The target is an ABM domain-containing protein from Acetobacteraceae, and the sequence shown may be just one domain of it.

Target sequence: MAGELTVIAEFETTPATYEKFLEACAYDSERSVADESGCHSFTVLSPETEADTVILVEVYTDRAAFEEHLKTPHFGVFAKAVKDLEIKERSVRFLKKRAP

The binder is a nanobody that starts as: EVQLVESGGGVVQPGGSLRLSCAASGFTDNILVVYWYRQAAGIERELIASIRFTGFTSYVDSVKGRFTISRDNSENTMYLQMNSLRAEDTGLYYCTAYVAGFRGDVLVSLEEYWGQGTLVTVSS

Predicted structure:
């Protein structure tokens, strides 16, 4: 039985792009939870002690649900923001839930 | 607008390797994700690998460790390196791309494009 898929993505901004990138992340978060039945949560985080860094913690039903997320209009808008603001994606990790 | 052409298919013995190519032309500036699918006779087409606009990849379990999806530096050609091929890998392989169109910051189109496929036969 496939368990939930957790995706943790970390991005690096500059001081000049940080706030605009947060706006793009918030939009992607809001639309993902609202419009995708397979997106259970999408949390936008900033480290307490590290500047110019945004971390997304996303929970999907399974890998197929994550792949459907990549085909959405809101992901398209997010992708354009990443490109236009020259945001660097430091890492993306795919994790299986083992306990609550 | 966007055209995808697969190539590199052929006949290979079990355990062999092939490298499939997917050449993209047209307006490719906003490709969000590229997928490789395969379709064996009598079976529904299945997704096997993806690569996102950031370069990050994912694979189904049946090909993990054997297949690698990648893009060249120009981002006009995507590849599927297939190693340790098995008879069950025989099928018609397609690449697809989701492409977003923008006018300024406004999304005006989101289209899926498919190639015609390239045949891979793994025969003993």
């Amino acid at each position: 039985m496939a368990g939930e898929l957790t995706v943790i993505a970390e991005f690096e901004t500059t001081p000049a792009t940080y706030e605009k990138f947060l706006e793009a992340c918030a939009y992607d978060s809001e639309r993902s939870v609202a419009d995708e039945s397979g997106c259970h949560s999408f949390t936008v985080l900033s480290p307490e002690t590290e500047a110019d860094t945004v971390i997304l913690v996303e929970v999907y039903t399974d890998r197929a649900a994550f792949e459907e997320h990549l085909k959405t209009p809101h992901f398209g808008v997010f992708a354009k923001a990443v490109k236009d603001l020259e945001i660097k994606e430091r890492s993306v990790r795919f994790l299986k839930k083992r306990a609550p | 607008e966007v055209q995808l052409v697969e190539s590199g298919g052929g006949v290979v013995q079990p355990g062999g390797s092939l490298r499939l190519s997917c050449a993209a032309s047209g307006f490719t500036d906003n490709i969000l994700v590229v997928y490789w699918y395969r379709q064996a006779a009598g079976i529904e087409r299945e997704l096997i690998a993806s690569i996102r606009f950031t370069g990050f990849t994912s694979y189904v379990d049946s090909v993990k460790g054997r297949f690698t999806i990648s893009r060249d530096n120009s981002e006009n050609t995507m590849y599927l390196q297939m190693n340790s091929l098995r008879a069950e890998d025989t099928g018609l392989y397609y690449c697809t791309a989701y492409v977003a169109g923008f006018r300024g910051d406004v999304l005006v189109s989101l289209e899926e494009y498919w190639g015609q496929g390239t045949l891979v036969t793994v025969s003993s």

Numbering runs sequentially along each chain, not by an antibody scheme. The target's site spans a mostly helical stretch from R63 to D84, plus strand residues E89, V92 and F94. All structures and outcomes here are predicted, not measured. Each variant is compared with the parent sequence, the best design so far, and edits always name binder residues.

## Variant 1: two CDR2 positions

Problem: R52 rests against target V92, and S58 hydrogen-bonds to target E67. What do R52E and S58A do together?

Solution: Predicted affinity falls sharply, and no reliable pose emerges. Glutamate may be repelled by target E89, and alanine cannot keep the hydrogen bond, but their effects are not separated.

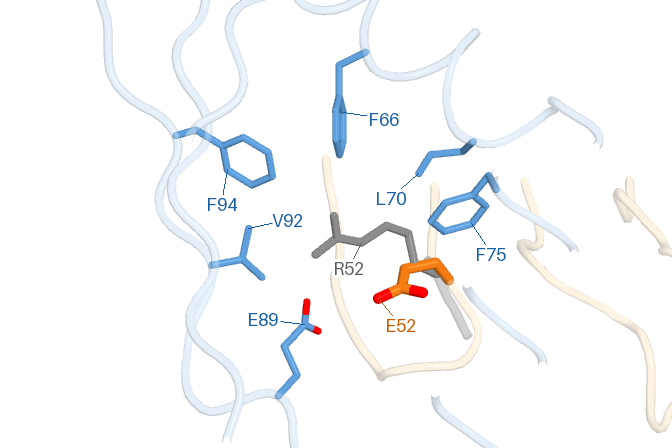
R52E is overlaid on the parent pose, with the old side chain gray, the new one orange and target residues, including E89 and V92, blue. Here and below, any dashes link polar atoms that lie close in one sampled model; the description keeps to bonds found in a majority of the models.

## Variant 2: glycine in CDR1

Problem: L32 lies against target F75 and G76. What follows when L32G removes its side chain?

Solution: The result is a large fall in predicted affinity, with no dependable placement. Glycine probably leaves a gap against the helix and loosens CDR1.

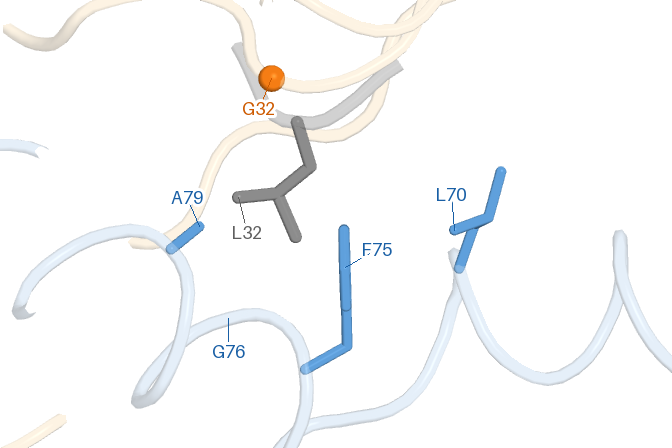
L32G is overlaid on the parent pose beside target F75 and G76.

## Variant 3: one carbon fewer

Problem: L110, in CDR3, only grazes target K71, T72 and P73. Does L110V matter?

Solution: Yes, predicted affinity falls steeply and the pose becomes uncertain. Such light contacts do not explain the loss.

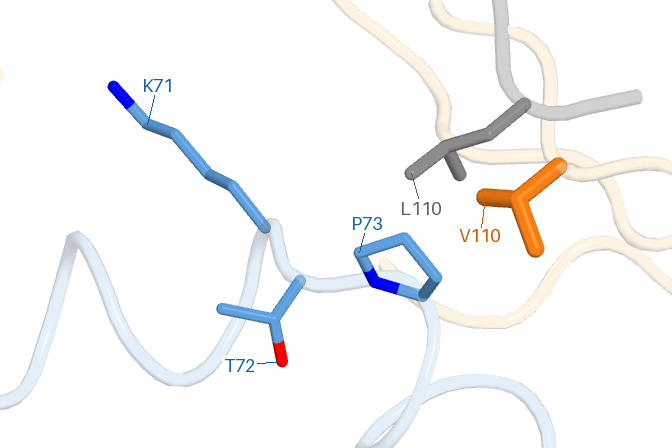
L110V appears beside target K71, T72 and P73.

## Variant 4: all three loops

Problem: L32 meets target F75 and G76, Y59 in CDR2 brushes target R63, and L107 in CDR3 covers target P73. How do L32S, Y59R and L107F fare?

Solution: Predicted affinity falls far, without a trustworthy pose. Serine may be too short, like glycine, although arginine near target R63 or the bulkier phenylalanine could also be responsible.

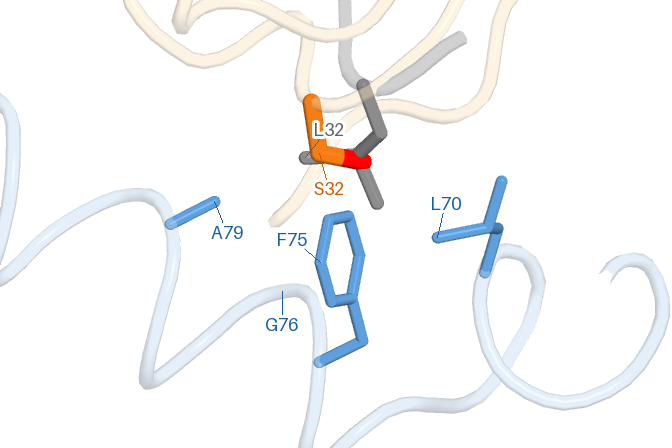
L32S is shown near target L70, F75 and G76.

## Variant 5: methionine and lysine

Problem: S58 hydrogen-bonds to target E67, while Y98 in CDR3 leans on target K71. What comes of S58M with Y98K?

Solution: Predicted affinity falls, and the binder's placement is unclear. Plausibly, methionine forfeits a polar contact, or lysine brings like charges together.

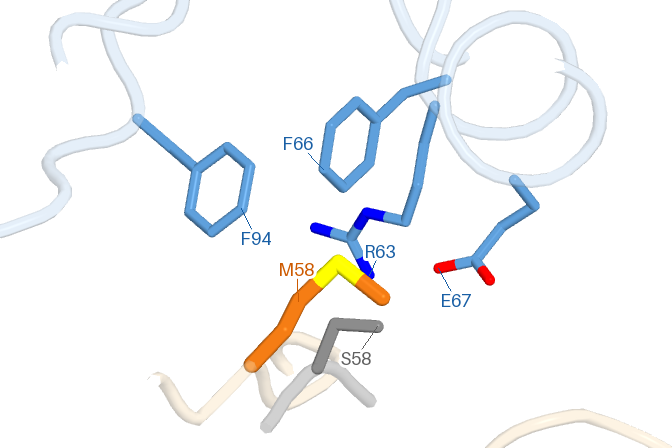
S58M sits near target R63, E67 and F94.

## Variant 6: polar edits in CDR2

Problem: S50 hydrogen-bonds to target E67, T54 does so to target E89, and F53 nestles against target F75, A79 and V82. What about S50N, F53D and T54N?

Solution: A large fall in predicted affinity follows, with no credible pose. Burying aspartate in a hydrophobic patch is a likely cost, though either asparagine may contribute.

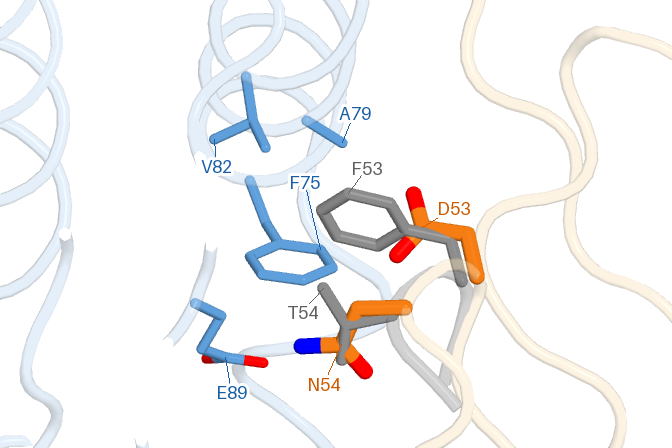
F53D and T54N are overlaid on the parent pose near target F75, V82 and E89.

## Variant 7: exchanging polarities

Problem: N30 in CDR1 skims target K83, L32 contacts target F75 and G76, and R52 touches target V92. Where do N30I, L32N and R52I lead?

Solution: Predicted affinity rises, and all three edits enter the parent sequence. In a shifted pose, I30 lies along target A79, K80 and K83, and I52 meets target L70. N32 hydrogen-bonds to the backbone of target L70 and T72 while still touching F75. Binder F53 also gains target F78, and binder F102 gains target G76. Added packing and backbone bonds probably help, but no single edit can take the credit.

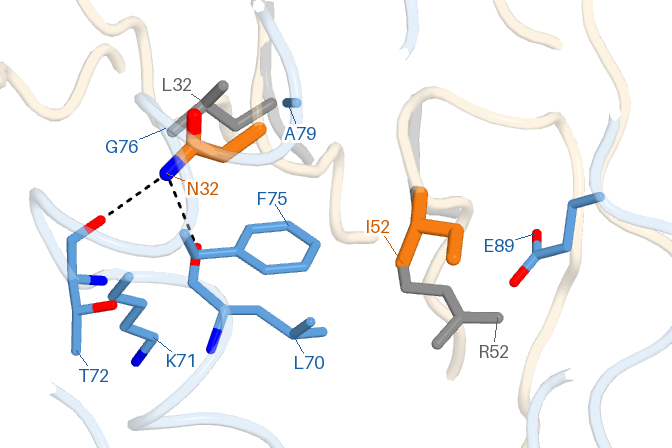
L32N and R52I appear with target L70, T72 and F75.

## Variant 8: arginine and glutamine

Problem: I52 now touches target L70, and Y59 makes a backbone hydrogen bond with target R63. What do I52R and Y59Q bring?

Solution: Predicted affinity rises, so both are kept. R52 contacts target L70 and V92 and forms a salt bridge with E89, whereas binder Q59 has no lasting contact. The charge pair may outweigh the lost bond.

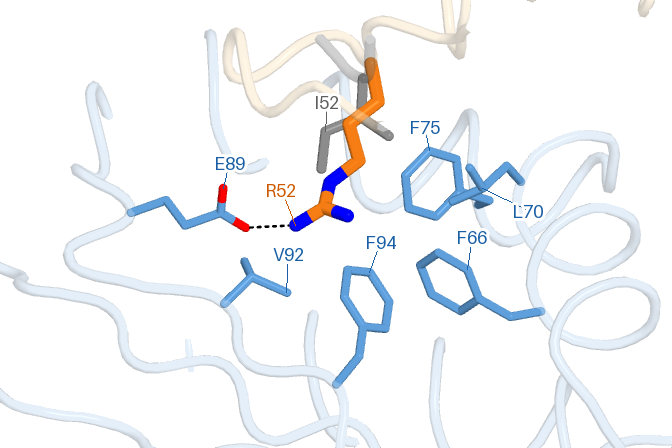
I52R is shown among target L70, E89 and V92.

## Variant 9: along the helix

Problem: I30 lies along target A79, K80 and K83, and A100 in CDR3 abuts target G76. How do I30E and A100Q compare?

Solution: Predicted affinity falls heavily, leaving no reliable pose. Despite the nearby lysines, glutamate may replace nonpolar packing poorly, or glutamine may crowd the helix.

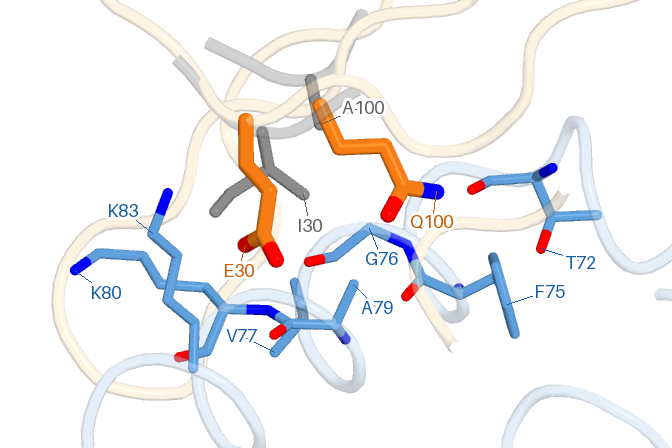
I30E and A100Q are overlaid on the parent pose near target G76, K80 and K83.

## Variant 10: two rings and a lysine

Problem: F53 contacts target F75, F78, A79 and V82; Y98 meets target K71; and L110 now rests on target T72 and P73. What happens with F53Y, Y98F and L110K?

Solution: There is a steep fall in predicted affinity, and the pose is unresolved. A hydroxyl in the hydrophobic patch could be costly, as could altering position 110, which is sensitive even to valine.

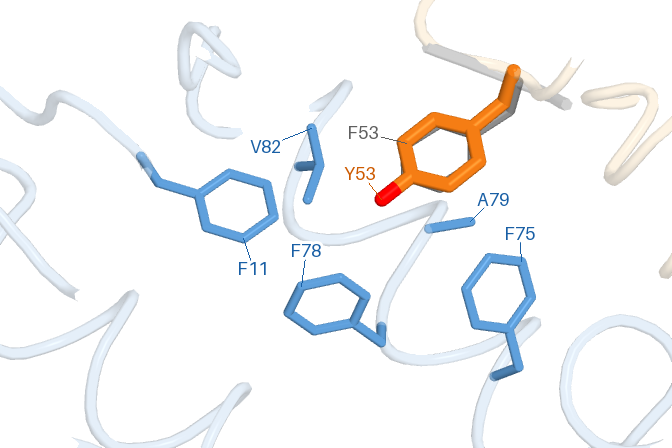
F53Y faces target F75, F78, A79 and V82.

## Variant 11: arginine and two amides

Problem: I30 covers target A79, K80 and K83. Y35 in CDR1 hydrogen-bonds to the side chain and backbone of target E67 and touches K71, while binder S58 now bonds to target R63. What do I30R, Y35Q and S58N do?

Solution: Predicted affinity falls greatly, with no convincing placement. Arginine may be repelled by the target's lysines, and glutamine probably cannot match tyrosine's reach.

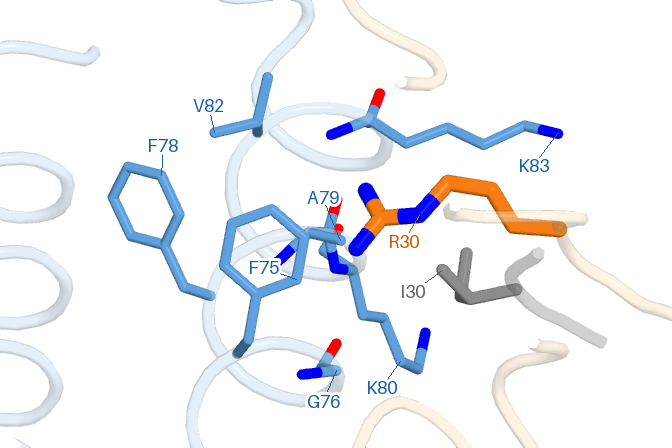
I30R is overlaid on the parent pose by target A79, K80 and K83.

## Variant 12: moving a phenylalanine

Problem: N32 bonds to the backbone of target L70 and T72, and F53 sits against target F75, F78, A79 and V82. How does N32F with F53L fare?

Solution: Predicted affinity falls sharply, and no pose is dependable. Phenylalanine cannot make asparagine's hydrogen bonds, and leucine may underfill the hydrophobic patch.

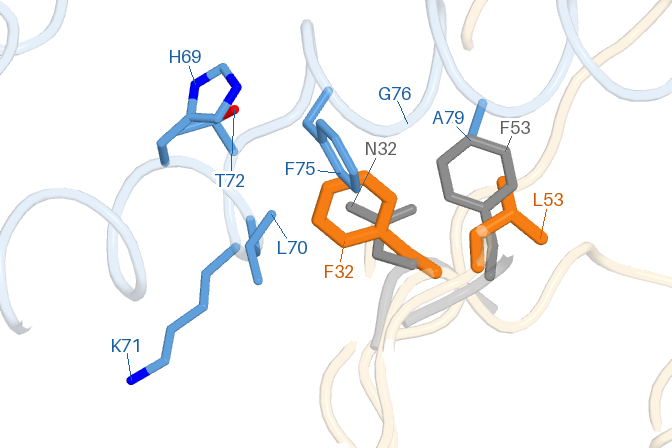
N32F and F53L are overlaid on the parent pose near target L70, T72 and F75.

## Variant 13: two flexible side chains

Problem: S50 now only brushes target E67, while F102 in CDR3 lies over target G76, V77 and K80. What follows from S50R and F102M?

Solution: The fall in predicted affinity is large, and the placement uncertain. Arginine may lack room despite its complementary charge, or methionine may cover the helix less well than a ring.

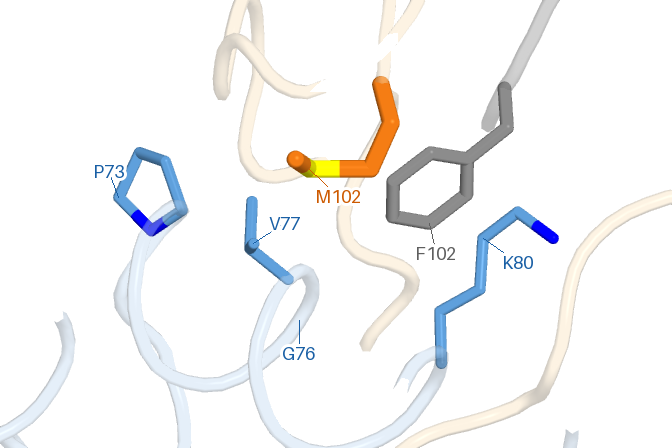
F102M is overlaid on the parent pose beside target G76, V77 and K80.

## Variant 14: adding a hydroxyl

Problem: A100 sits against target G76. Which way does A100S move the prediction?

Solution: Predicted affinity rises, and S100 joins the parent sequence. Serine only grazes target G76, so the contacts do not explain the gain.

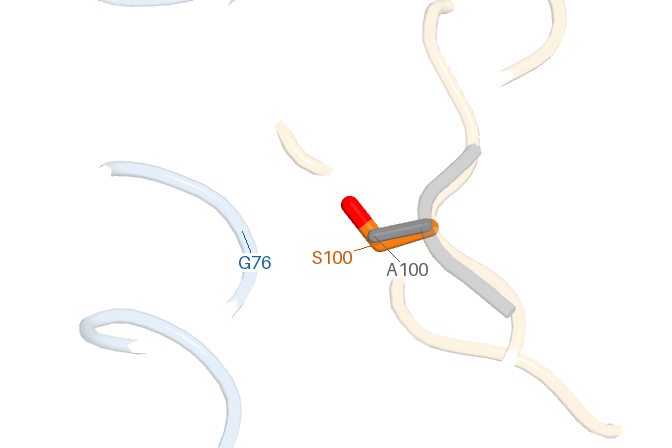
A100S appears beside target G76.

## Variant 15: outside the contact surface

Problem: Neither T28 in CDR1 nor G101 in CDR3 touches the target consistently. Do T28I and G101Y change anything?

Solution: They do: predicted affinity rises, and both carry forward. Neither new residue makes a stable contact, but binder L47 in the framework meets target E67, binder L107 reaches target V77, and binder N32 shows its bond to the target T72 backbone again. An indirect effect on loop shape is plausible.

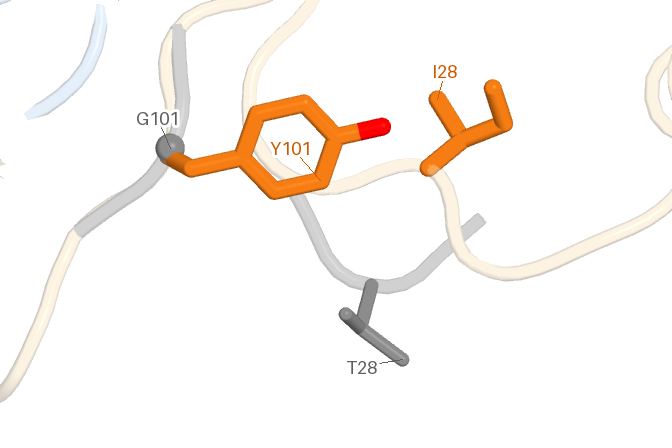
T28I and G101Y are shown with no target residue close enough to draw.

## Variant 16: larger nonpolar side chains

Problem: V33 in CDR1 touches target L70, and S58 hydrogen-bonds to target R63. What results from V33M and S58I?

Solution: Predicted affinity falls. M33 still touches target L70, I58 meets target V92 and F94, and binder R52 and F53 gain packing with target E89 and F11, respectively. However, binder N32 and Y35 lose their bonds to the backbone of target T72 and E67, and Y35 leaves target K71. The new packing apparently cannot offset the lost polar anchors.

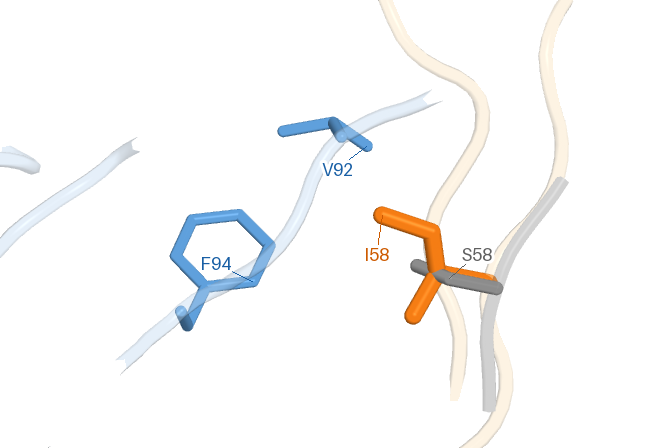
S58I appears by target V92 and F94, with the old binder overlaid on the new pose.

## Variant 17: tryptophan and asparagine

Problem: I30 rests on target A79, K80 and K83, while T54 both packs against and hydrogen-bonds to target E89. What do I30W and T54N do?

Solution: Predicted affinity falls a long way. W30 keeps the same partners, and N54 keeps only the hydrogen bond. Binder D105 gains a salt bridge to target K80, but binder F53, F102 and L107 lose target F78, G76 and V77, respectively. Tryptophan's bulk may ease the binder off the helix, though T54N could share the blame.

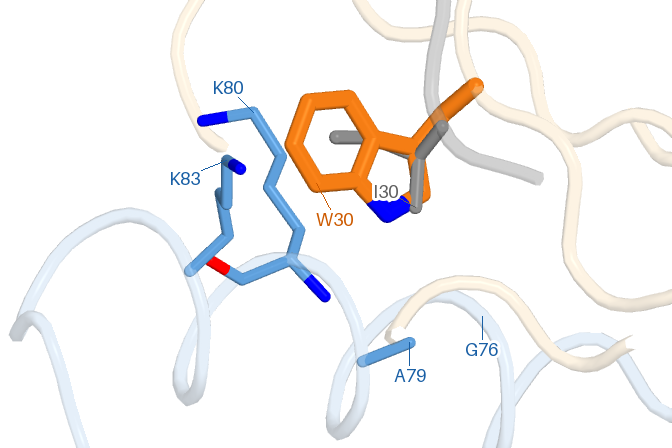
I30W lies near target A79, K80 and K83.

## What the predictions favor

The best design is variant 15, with predicted affinity far above the start and a confidently modelled interface. It carries T28I, N30I, L32N, Y59Q, A100S and G101Y.

Final sequence: EVQLVESGGGVVQPGGSLRLSCAASGFIDIINVVYWYRQAAGIERELIASIRFTGFTSQVDSVKGRFTISRDNSENTMYLQMNSLRAEDTGLYYCTAYVSYFRGDVLVSLEEYWGQGTLVTVSS

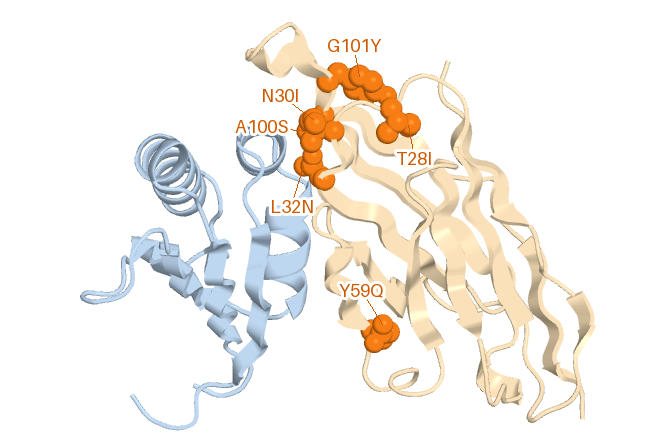
The final complex shows the target in pale blue and the binder in pale orange, with side chains that differ from the start as orange spheres.

The predictions favor closely fitted nonpolar side chains along the target helix from P73 to K83: isoleucine at binder position 30, phenylalanines at 53 and 102, and leucines at 107 and 110. Binder V33, F56 and Y98 add packing on target L70, V92 and K71, respectively.

Around these, they favor polar anchors: binder N32 for the backbone of target L70 and T72, Y35 for target E67, T54 for target E89 and S58 for target R63. Serine is preferred to alanine at 100. Arginine appears to suit 52, although in the final model it rests on target L70 without its salt bridge.

They disfavor glycine at 32 and valine at 110, each tested alone. Combined edits argue more tentatively against charge or great bulk at 30, a ring at 32, polar or smaller residues at 53, and trading the hydrogen bonds of 35 and 58 for extra packing.